A protein surface that mixes charged side chains with small nonpolar patches and exposed backbone poses a chemical problem: a binder must displace water from it while compensating the polar groups it buries. The site considered here, on the head decoration protein, is such a surface, and the binder is a 122-residue nanobody (VHH).

Target sequence: MTVTHMRARIGAHVAGELDHVSRDGIVVVGGPYVSGTVLGEKDDGSFTQLDIAVDAAEANAAAVVLYGHIDSSEPTPAVAHARVCALYDSKMTWPDGITTVQKEAAVTALAEKQIVLR

Starting binder sequence: AVQLQASGGGFVQPGGSLRLSCAASGFKVSYTDVNWFRQAPGKEREFVSEISVIGGSTYYADSVKGRFTISRDNSKNTVYLQMNSLRAEDTATYYCAKYRYAASGSGELYYWGQGTQVTVSS

Folding the sequences together gives this model.
């Protein structure tokens, strides 16, 4: 992530309505999901659980972490940790069958967004 | 592929109005935050407005509050910026943008549309 990324998001805060918030509103699909689910972004702008399949076409990079539970498989508004936070590693929900190498790659991707697992 | 096309710019007198459009393809404007930015010659690109996915909340830079209104039309997959009471200081190239959550270390934080020029002059 480059140094210039924060200037644009800082401008969003200057509109005066939001405190400095590490969380974003998103749309999740393909639930249900539990809080702490690691999500990837699909091409259409929605989020689903990180896709660890070798040939995954989308949602294959860890992008955000779900805040709260989702009880539906339909497109659902949700809140996610998107930046500048520390989360408990033991509280993350990973895709079944994730390998150590894949998990390390996902942890690195989240850390690039300043989502640090501890 | 994510694409954004900004349009609707033009030449207008102070006090006038314009409506900019941002036609999106490759993603749904109903699924993500969409932003407007502007850049005057010799200046850094600056935030203008955002419409968020949750609740449709809208946000504005202090310099445009009360004059600009962001909205979206999900059926047209398009976001608008209605600009009223325009001033010389609003002269800039206006860009719409979508945030990139899965940036792959490239450093680019947004998908940017092509800009549209707004010129406010007497």
């Amino acid at each position: 992530m480059t140094v210039t990324h924060m200037r644009a998001r800082i401008g969003a805060h200057v509109a005066g309505e939001l405190d400095h918030v590490s969380r974003d509103g998103i749309v999740v699909v393909g639930g249900p999901y539990v809080s702490g689910t690691v999500l990837g972004e699909k091409d259409d702008g929605s989020f689903t659980q990180l896709d660890i399949a070798v040939d995954a076409a989308e949602a294959n990079a860890a992008a955000v972490v779900l805040y709260g539970h989702i009880d539906s498989s339909e497109p659902t508004p949700a809140v996610a940790h998107a930046r500048v936070c520390a989360l408990y590693d033991s509280k993350m929900t990973w895709p079944d069958g994730i390998t150590t190498v894949q998990k390390e790659a996902a942890v690195t991707a989240l850390a690039e967004k300043q989502i640090v697992l501890r | 592929a994510v694409q954004l096309q900004a349009s609707g710019g033009g030449f207008v007198q102070p006090g006038g109005s314009l409506r900019l459009s941002c036609a999106a393809s490759g993603f749904k404007v109903s699924y993500t935050d969409v932003n407007w930015f502007r850049q005057a010659p010799g200046k850094e690109r600056e935030f203008v407005s955002e419409i968020s996915v949750i609740g449709g909340s809208t946000y504005y830079a202090d310099s445009v509050k009360g004059r600009f209104t962001i909205s979206r039309d999900n059926s047209k997959n398009t976001v608008y910026l209605q600009m009223n009471s325009l001033r010389a200081e609003d002269t800039a190239t206006y860009y719409c943008a979508k945030y990139r959550y899965a940036a792959s270390g490239s450093g680019e934080l947004y998908y940017w549309g092509q800009g549209t020029q707004v010129t406010v002059s007497s």

All structures are computed rather than measured, and each change in binding reflects how a structure prediction model rates that mutant's interface. Residues are numbered sequentially along each chain, not by an antibody scheme. Edits are always in the binder, and each mutant is built from and compared with the parent sequence, the best design up to that point.

## Mutant 1: Y101R

Tyr101, in the binder's CDR3 loop, hydrogen-bonds to target Asp24 and lies against Asp24, Glu41, Phe47 and Val64, while its backbone bonds to target Lys113. Judged against the parent sequence, the Y101R mutant's predicted hold on the target is far looser, and the edit is dropped. No reliable pose emerges. Arginine complements the nearby acids in charge, but probably cannot replace an aromatic ring against the nonpolar residues.

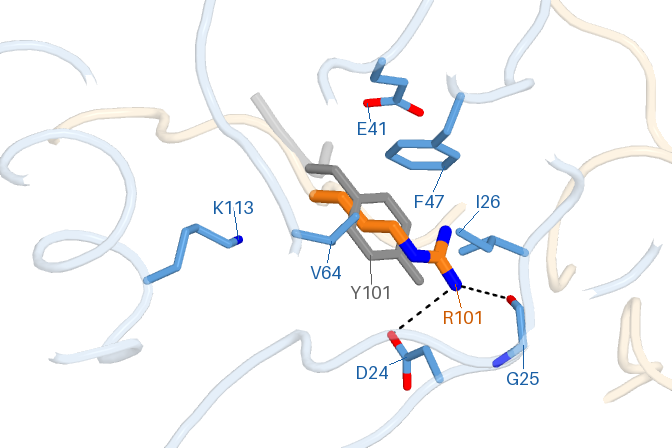
Y101R is shown with the old side chain in gray, the new one in orange and target residues, including Asp24, Glu41, Phe47 and Val64, in blue. Only one of the repeated predictions is pictured each time, with dashes for its possible hydrogen bonds; some don't hold up in repeat predictions, and the text doesn't count them.

## Mutant 2: A102K

Ala102 in CDR3 only grazes target Glu41, Ala61 and Ala63. With A102K, the predicted affinity rises, and this mutant becomes the parent sequence. The pose shifts, and the lysine rests against target Glu41. A long, positive side chain plausibly suits this acidic region better than a methyl group.

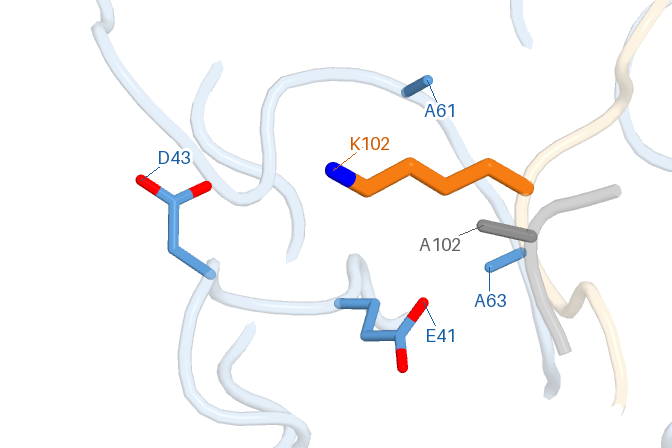
A102K is shown with target Glu41, Asp43, Ala61 and Ala63.

## Mutant 3: I54F, Y99E, S104L

Ile54 in CDR2 contacts target Gly25, Pro77 and Ala78. In CDR3, Tyr99 packs against and hydrogen-bonds to target Arg83 and Lys113, and Ser104 skims target Glu112. If I54F, Y99E and S104L are applied, binding is expected to go down sharply, so none is kept. The complex cannot be modelled with confidence. Crowding at binder position 54 or loss of the ring at 99 could be responsible, but the effects cannot be separated.

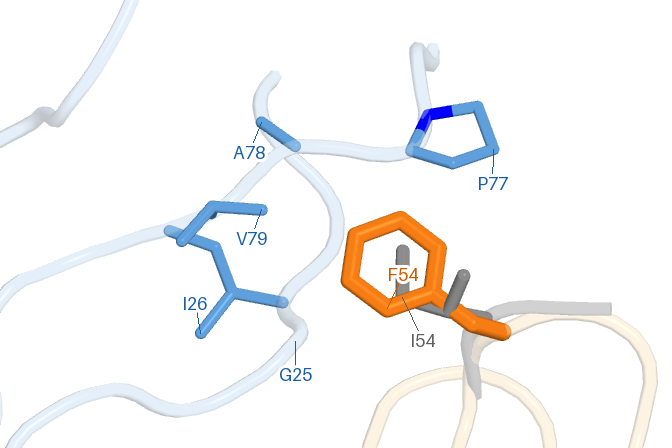
I54F is shown with target Gly25, Ile26, Pro77, Ala78 and Val79.

## Mutant 4: K98Y

Lys98 in CDR3 forms a salt bridge with target Glu41. K98Y is predicted to be strongly unfavorable and is rejected. The mutant has no dependable placement on the target, suggesting that the charge pair, which neutral tyrosine cannot form, helps anchor the loop.

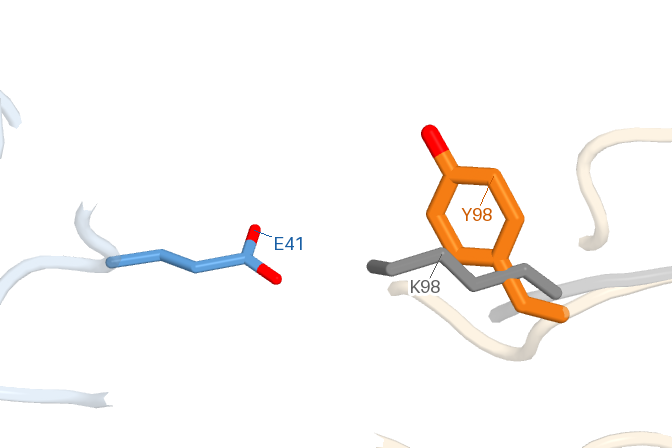
K98Y is laid onto the pose of the parent sequence beside target Glu41.

## Mutant 5: S30I

Ser30 in CDR1 makes marginal contact with target Val27. The S30I mutant's modelled hold is neither firmer nor looser than that of the parent sequence, so serine stays. The pose shifts and binder Lys28 gains packing against target Asp44, but isoleucine still only brushes the valine. This position seems too peripheral to reward added hydrophobicity.

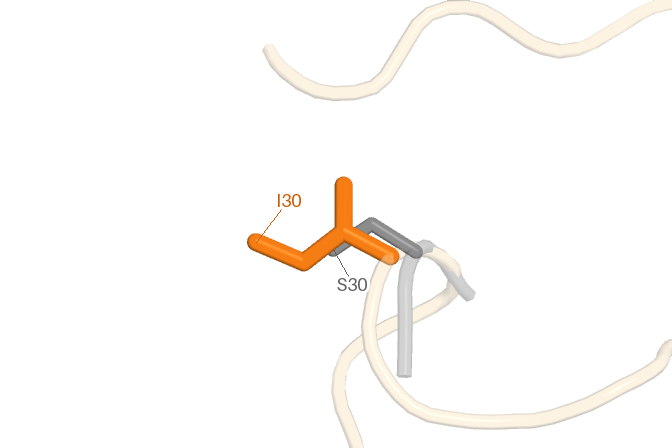
S30I is shown with no target residue close enough to draw.

## Mutant 6: R100K

Arg100 in CDR3 hydrogen-bonds through its backbone to target Lys113. With R100K, the computed affinity stays about where it was, and arginine is retained. The bond survives a shift in pose, as is reasonable for a main-chain interaction that either residue can supply.

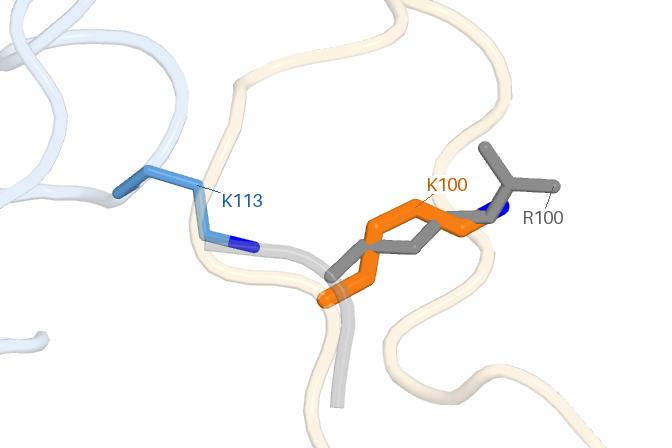
R100K is shown beside target Lys113.

## Mutant 7: V53Y

Val53 in CDR2 sits against Gly25 and Ile26 on a target strand. If V53Y is applied, binding is predicted to drop steeply, and the edit is discarded. Tyrosine keeps those contacts, reaches target Val27 and hydrogen-bonds to the backbone of target Ile26 and Ala78. These gains do not explain the result, although accommodating the large ring may compromise the fit elsewhere.

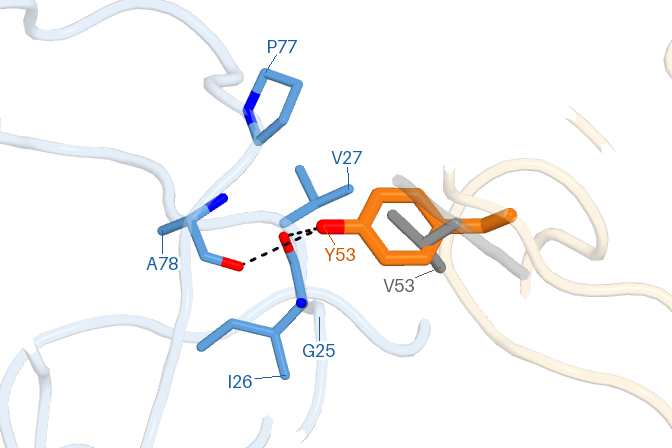
V53Y is shown with target Gly25, Ile26, Val27, Pro77 and Ala78.

## Mutant 8: V53T, A103M, Y110N

Binder Val53 contacts target Gly25 and Ile26. In CDR3, Ala103 meets Ala109 and Glu112 of the target, while Tyr110 has no stable partner there. Together, V53T, A103M and Y110N are computed to be highly unfavorable, and the parent sequence stands.

In the shifted pose, threonine loses target Ile26 and methionine lies against target Lys113. Binder Tyr99 loses its bond to target Arg83 and its packing on Lys113. Binder Tyr101 stops packing on target Asp24 but gains a backbone bond to Lys113. The disturbance of these tyrosines may explain the loss, though no single edit can be blamed.

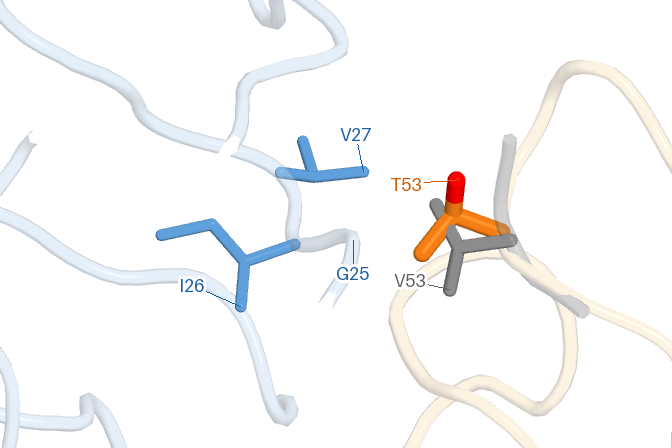
V53T is shown with target Gly25, Ile26 and Val27.

## Mutant 9: T32Q, G55D, A103G

Neither Thr32 in CDR1 nor Gly55 in CDR2 touches the target consistently, whereas Ala103 in CDR3 contacts target Ala109 and Glu112. With T32Q, G55D and A103G, the predicted hold is firmer than that of the parent sequence, and all three edits are carried forward.

Glutamine hydrogen-bonds to target Glu41 and the backbone of Gly45, and also packs against that glycine. Binder Asp55 finds no steady partner, and Gly103 only grazes target Glu112. Elsewhere, binder Val53 reaches target Val27, binder Asp33 no longer lies near the like charge of target Asp24, and binder Tyr101 loses contact with target Ala82. The longer reach of the glutamine amide is a plausible cause, but this mutant does not isolate it.

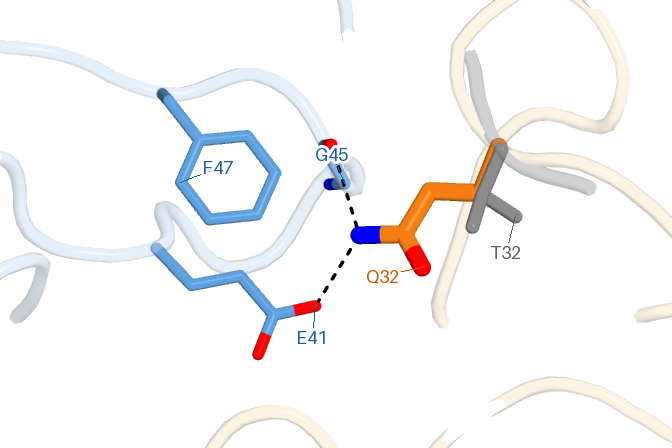
T32Q is shown with target Glu41, Gly45 and Phe47.

## Mutant 10: G103A

Gly103 in CDR3 lightly touches target Glu112. With the reversion G103A, the modelled affinity is essentially unchanged, so glycine remains. Alanine packs against Glu112, and binder Tyr101 regains target Ala82. The methyl group appears dispensable, implying that A103G contributes little to the preceding gain.

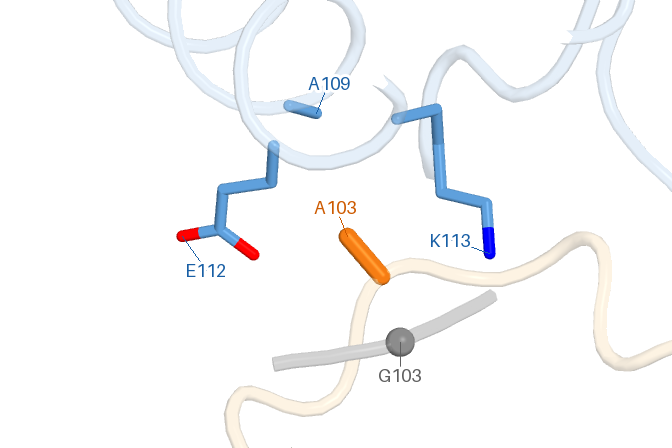
G103A is shown with target Ala109, Glu112 and Lys113.

## Mutant 11: S104T

Ser104 in CDR3 now has no persistent target contact. If S104T is applied, binding is expected to stay flat, and the edit is not adopted. Threonine just reaches target Glu112, probably burying too little surface to matter.

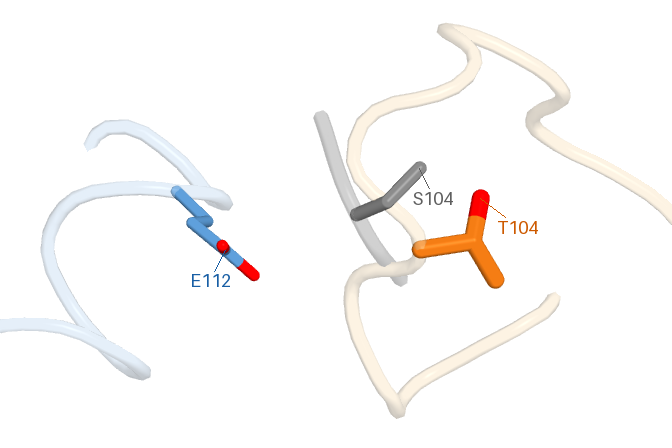
S104T is shown beside target Glu112.

## Mutant 12: I54M

Ile54 in CDR2 rests on target Gly25, Pro77 and Ala78. I54M has no appreciable predicted effect, and isoleucine stays. Methionine preserves these contacts and adds target Val79, so the patch seems to accept either aliphatic side chain.

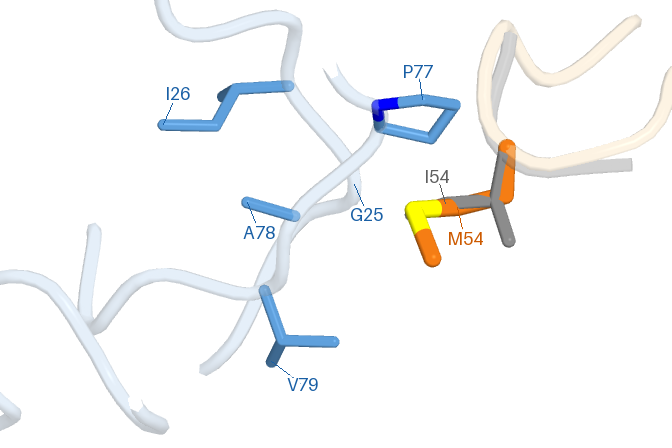
I54M is shown with target Gly25, Ile26, Pro77, Ala78 and Val79.

## Mutant 13: G26R, Y99F, Y101L

Gly26 in CDR1 skims target Asp43. Binder Tyr99 hydrogen-bonds to target Arg83 and packs against it and Lys113, while binder Tyr101 bonds to target Asp24 and contacts Glu41, Phe47 and Val64. Against the parent sequence, the computed hold with G26R, Y99F and Y101L is much looser, and the set is rejected.

The pose shifts, with arginine only brushing target Asp43 and Asp44. Leucine keeps just target Glu41, and phenylalanine lies against target Phe47, Ala63, Val64, Ala82 and Lys113. Among other changes, binder Arg100 loses its backbone bond to target Lys113. The phenylalanine apparently fills part of the space left by Tyr101 without replacing its hydrogen bond, though the edits' separate effects are unknown.

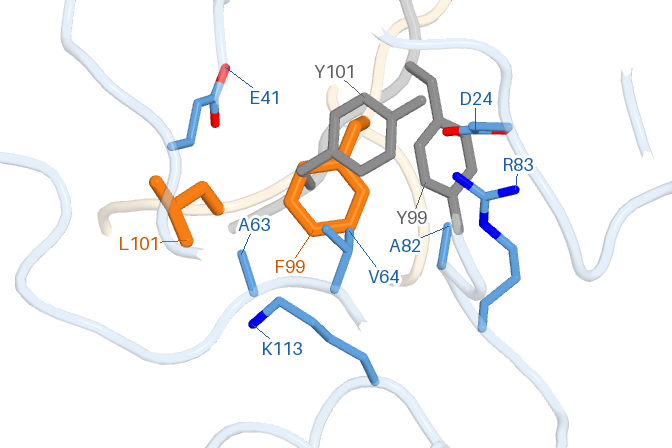
Y99F and Y101L are shown with target residues including Asp24, Glu41, Val64, Arg83 and Lys113.

## Mutant 14: D33W, V53N, Y59F

Asp33 in CDR1 forms a salt bridge with target Arg7. In CDR2, Val53 contacts target Ile26 and Val27, and Tyr59 lies against target Arg9. With D33W, V53N and Y59F, the predicted affinity falls, and none is retained. Tryptophan and asparagine each hydrogen-bond to the backbone of target Gly25, and phenylalanine grazes target Ala12. The new bonds may not repay the lost salt bridge and nonpolar packing.

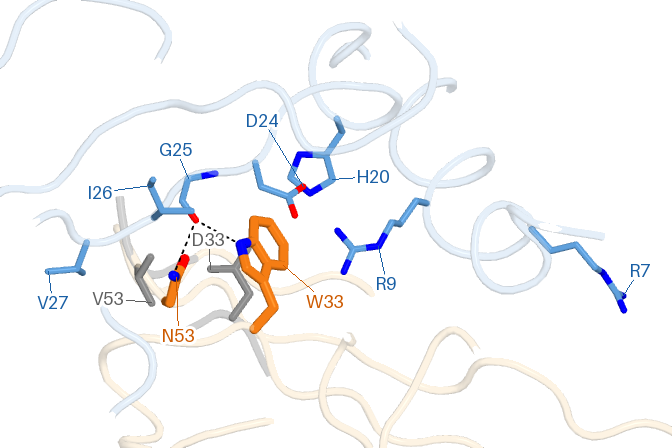
V53N and D33W are shown with target residues including Arg7, Asp24, Gly25, Ile26 and Val27.

## Mutant 15: V34M

Val34 in CDR1 makes no lasting contact with the target. If V34M is applied, binding is predicted to go up, and the mutant becomes the parent sequence. Methionine has no steady target contact either, but its neighbors change. Binder Tyr31 gains a backbone-to-backbone bond with target Val27, and binder Gln32 packs against target Phe47. Meanwhile, binder Val53 leaves target Val27, and binder Asp33 again approaches target Asp24. The benefit is probably indirect, arising from how methionine positions CDR1.

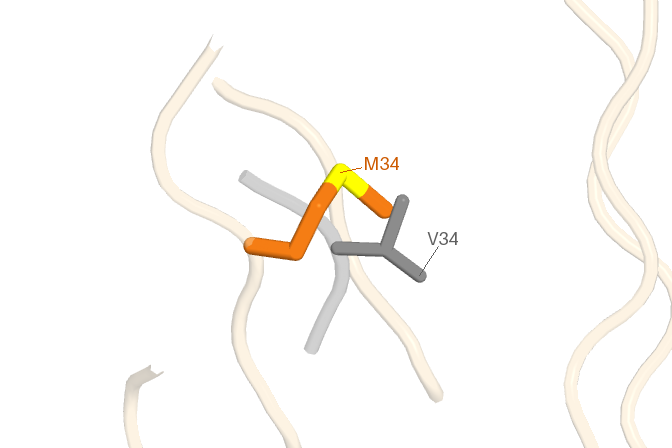
V34M is shown with no target residue near enough to draw.

## Mutant 16: S30T, Y99Q, R100P

Binder Ser30 brushes target Val27, binder Tyr99 rests against target Arg83, and the backbone of binder Arg100 bonds to target Lys113. The combination of S30T, Y99Q and R100P is modelled as very unfavorable and is discarded. Those contacts all persist, glutamine adds a hydrogen bond to Arg83, and binder Lys102 gains a backbone bond to target Glu41. The contacts therefore do not account for the loss, which may stem from the missing ring or proline's constraint on CDR3.

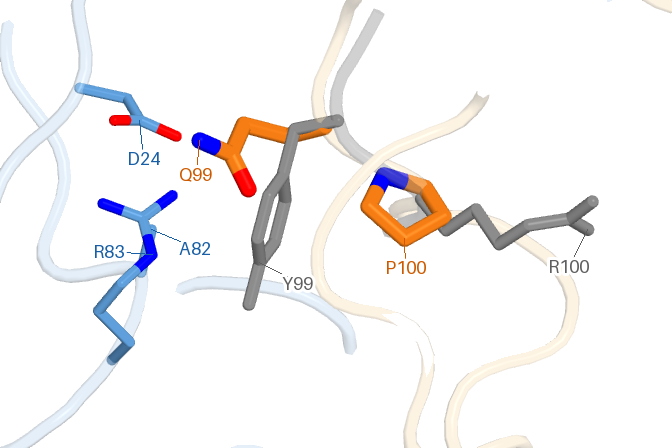
Y99Q and R100P are shown with target Asp24, Ala82 and Arg83.

## Mutant 17: Q32T

Gln32 in CDR1 hydrogen-bonds to target Glu41 and the Gly45 backbone, and packs against Gly45 and Phe47. Judged against the parent sequence, the Q32T mutant's predicted hold is looser, so glutamine is kept. Threonine makes no stable target contact, and backbone bonds are lost from binder Tyr31 to target Val27 and from binder Asp33 to target Gly25. This single reversion supports the inference that glutamine's reach helps secure CDR1.

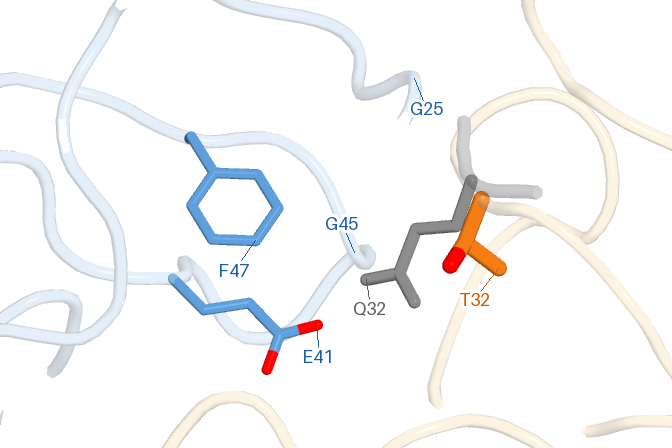
Q32T is shown with target Gly25, Glu41, Gly45 and Phe47.

## Resulting design and site preferences

The best design overall is mutant 15, which carries T32Q, V34M, G55D, A102K and A103G. Its predicted binding is far better than that of the starting design, and its interface is modelled with confidence.

Final binder sequence: AVQLQASGGGFVQPGGSLRLSCAASGFKVSYQDMNWFRQAPGKEREFVSEISVIDGSTYYADSVKGRFTISRDNSKNTVYLQMNSLRAEDTATYYCAKYRYKGSGSGELYYWGQGTQVTVSS

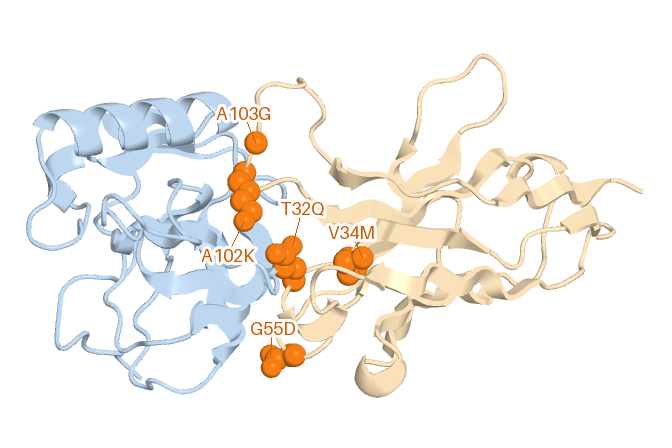
The whole final complex is shown with the target in pale blue, the binder in pale orange and side chains that differ from the start as orange spheres.

The predictions favor a binder organized around target Glu41 and its surroundings. In CDR3, Lys98 supplies the salt bridge to that glutamate, and Lys102 pairs with target Asp43 in the final complex. Binder Tyr101 offers a ring to target Phe47 and Val64 and a hydrogen bond to Asp24. Tyrosine also seems preferable at binder position 99, against target Arg83, although it is replaced only alongside other edits.

In CDR1, the predictions favor a long, neutral hydrogen-bonding side chain at 32 and methionine as indirect support at 34, with Tyr31 covering target Val27 and Asp44 to Ser46. In CDR2, they favor a compact nonpolar residue at 53 and isoleucine or methionine at 54. The single edits at binder positions 30, 100, 103 and 104 make little difference, and G55D is never tested alone.

The predictions argue against removing the positive charge at binder position 98, trading the ring at 101 for a charge, or placing a bulky aromatic at 53, even where it adds contacts.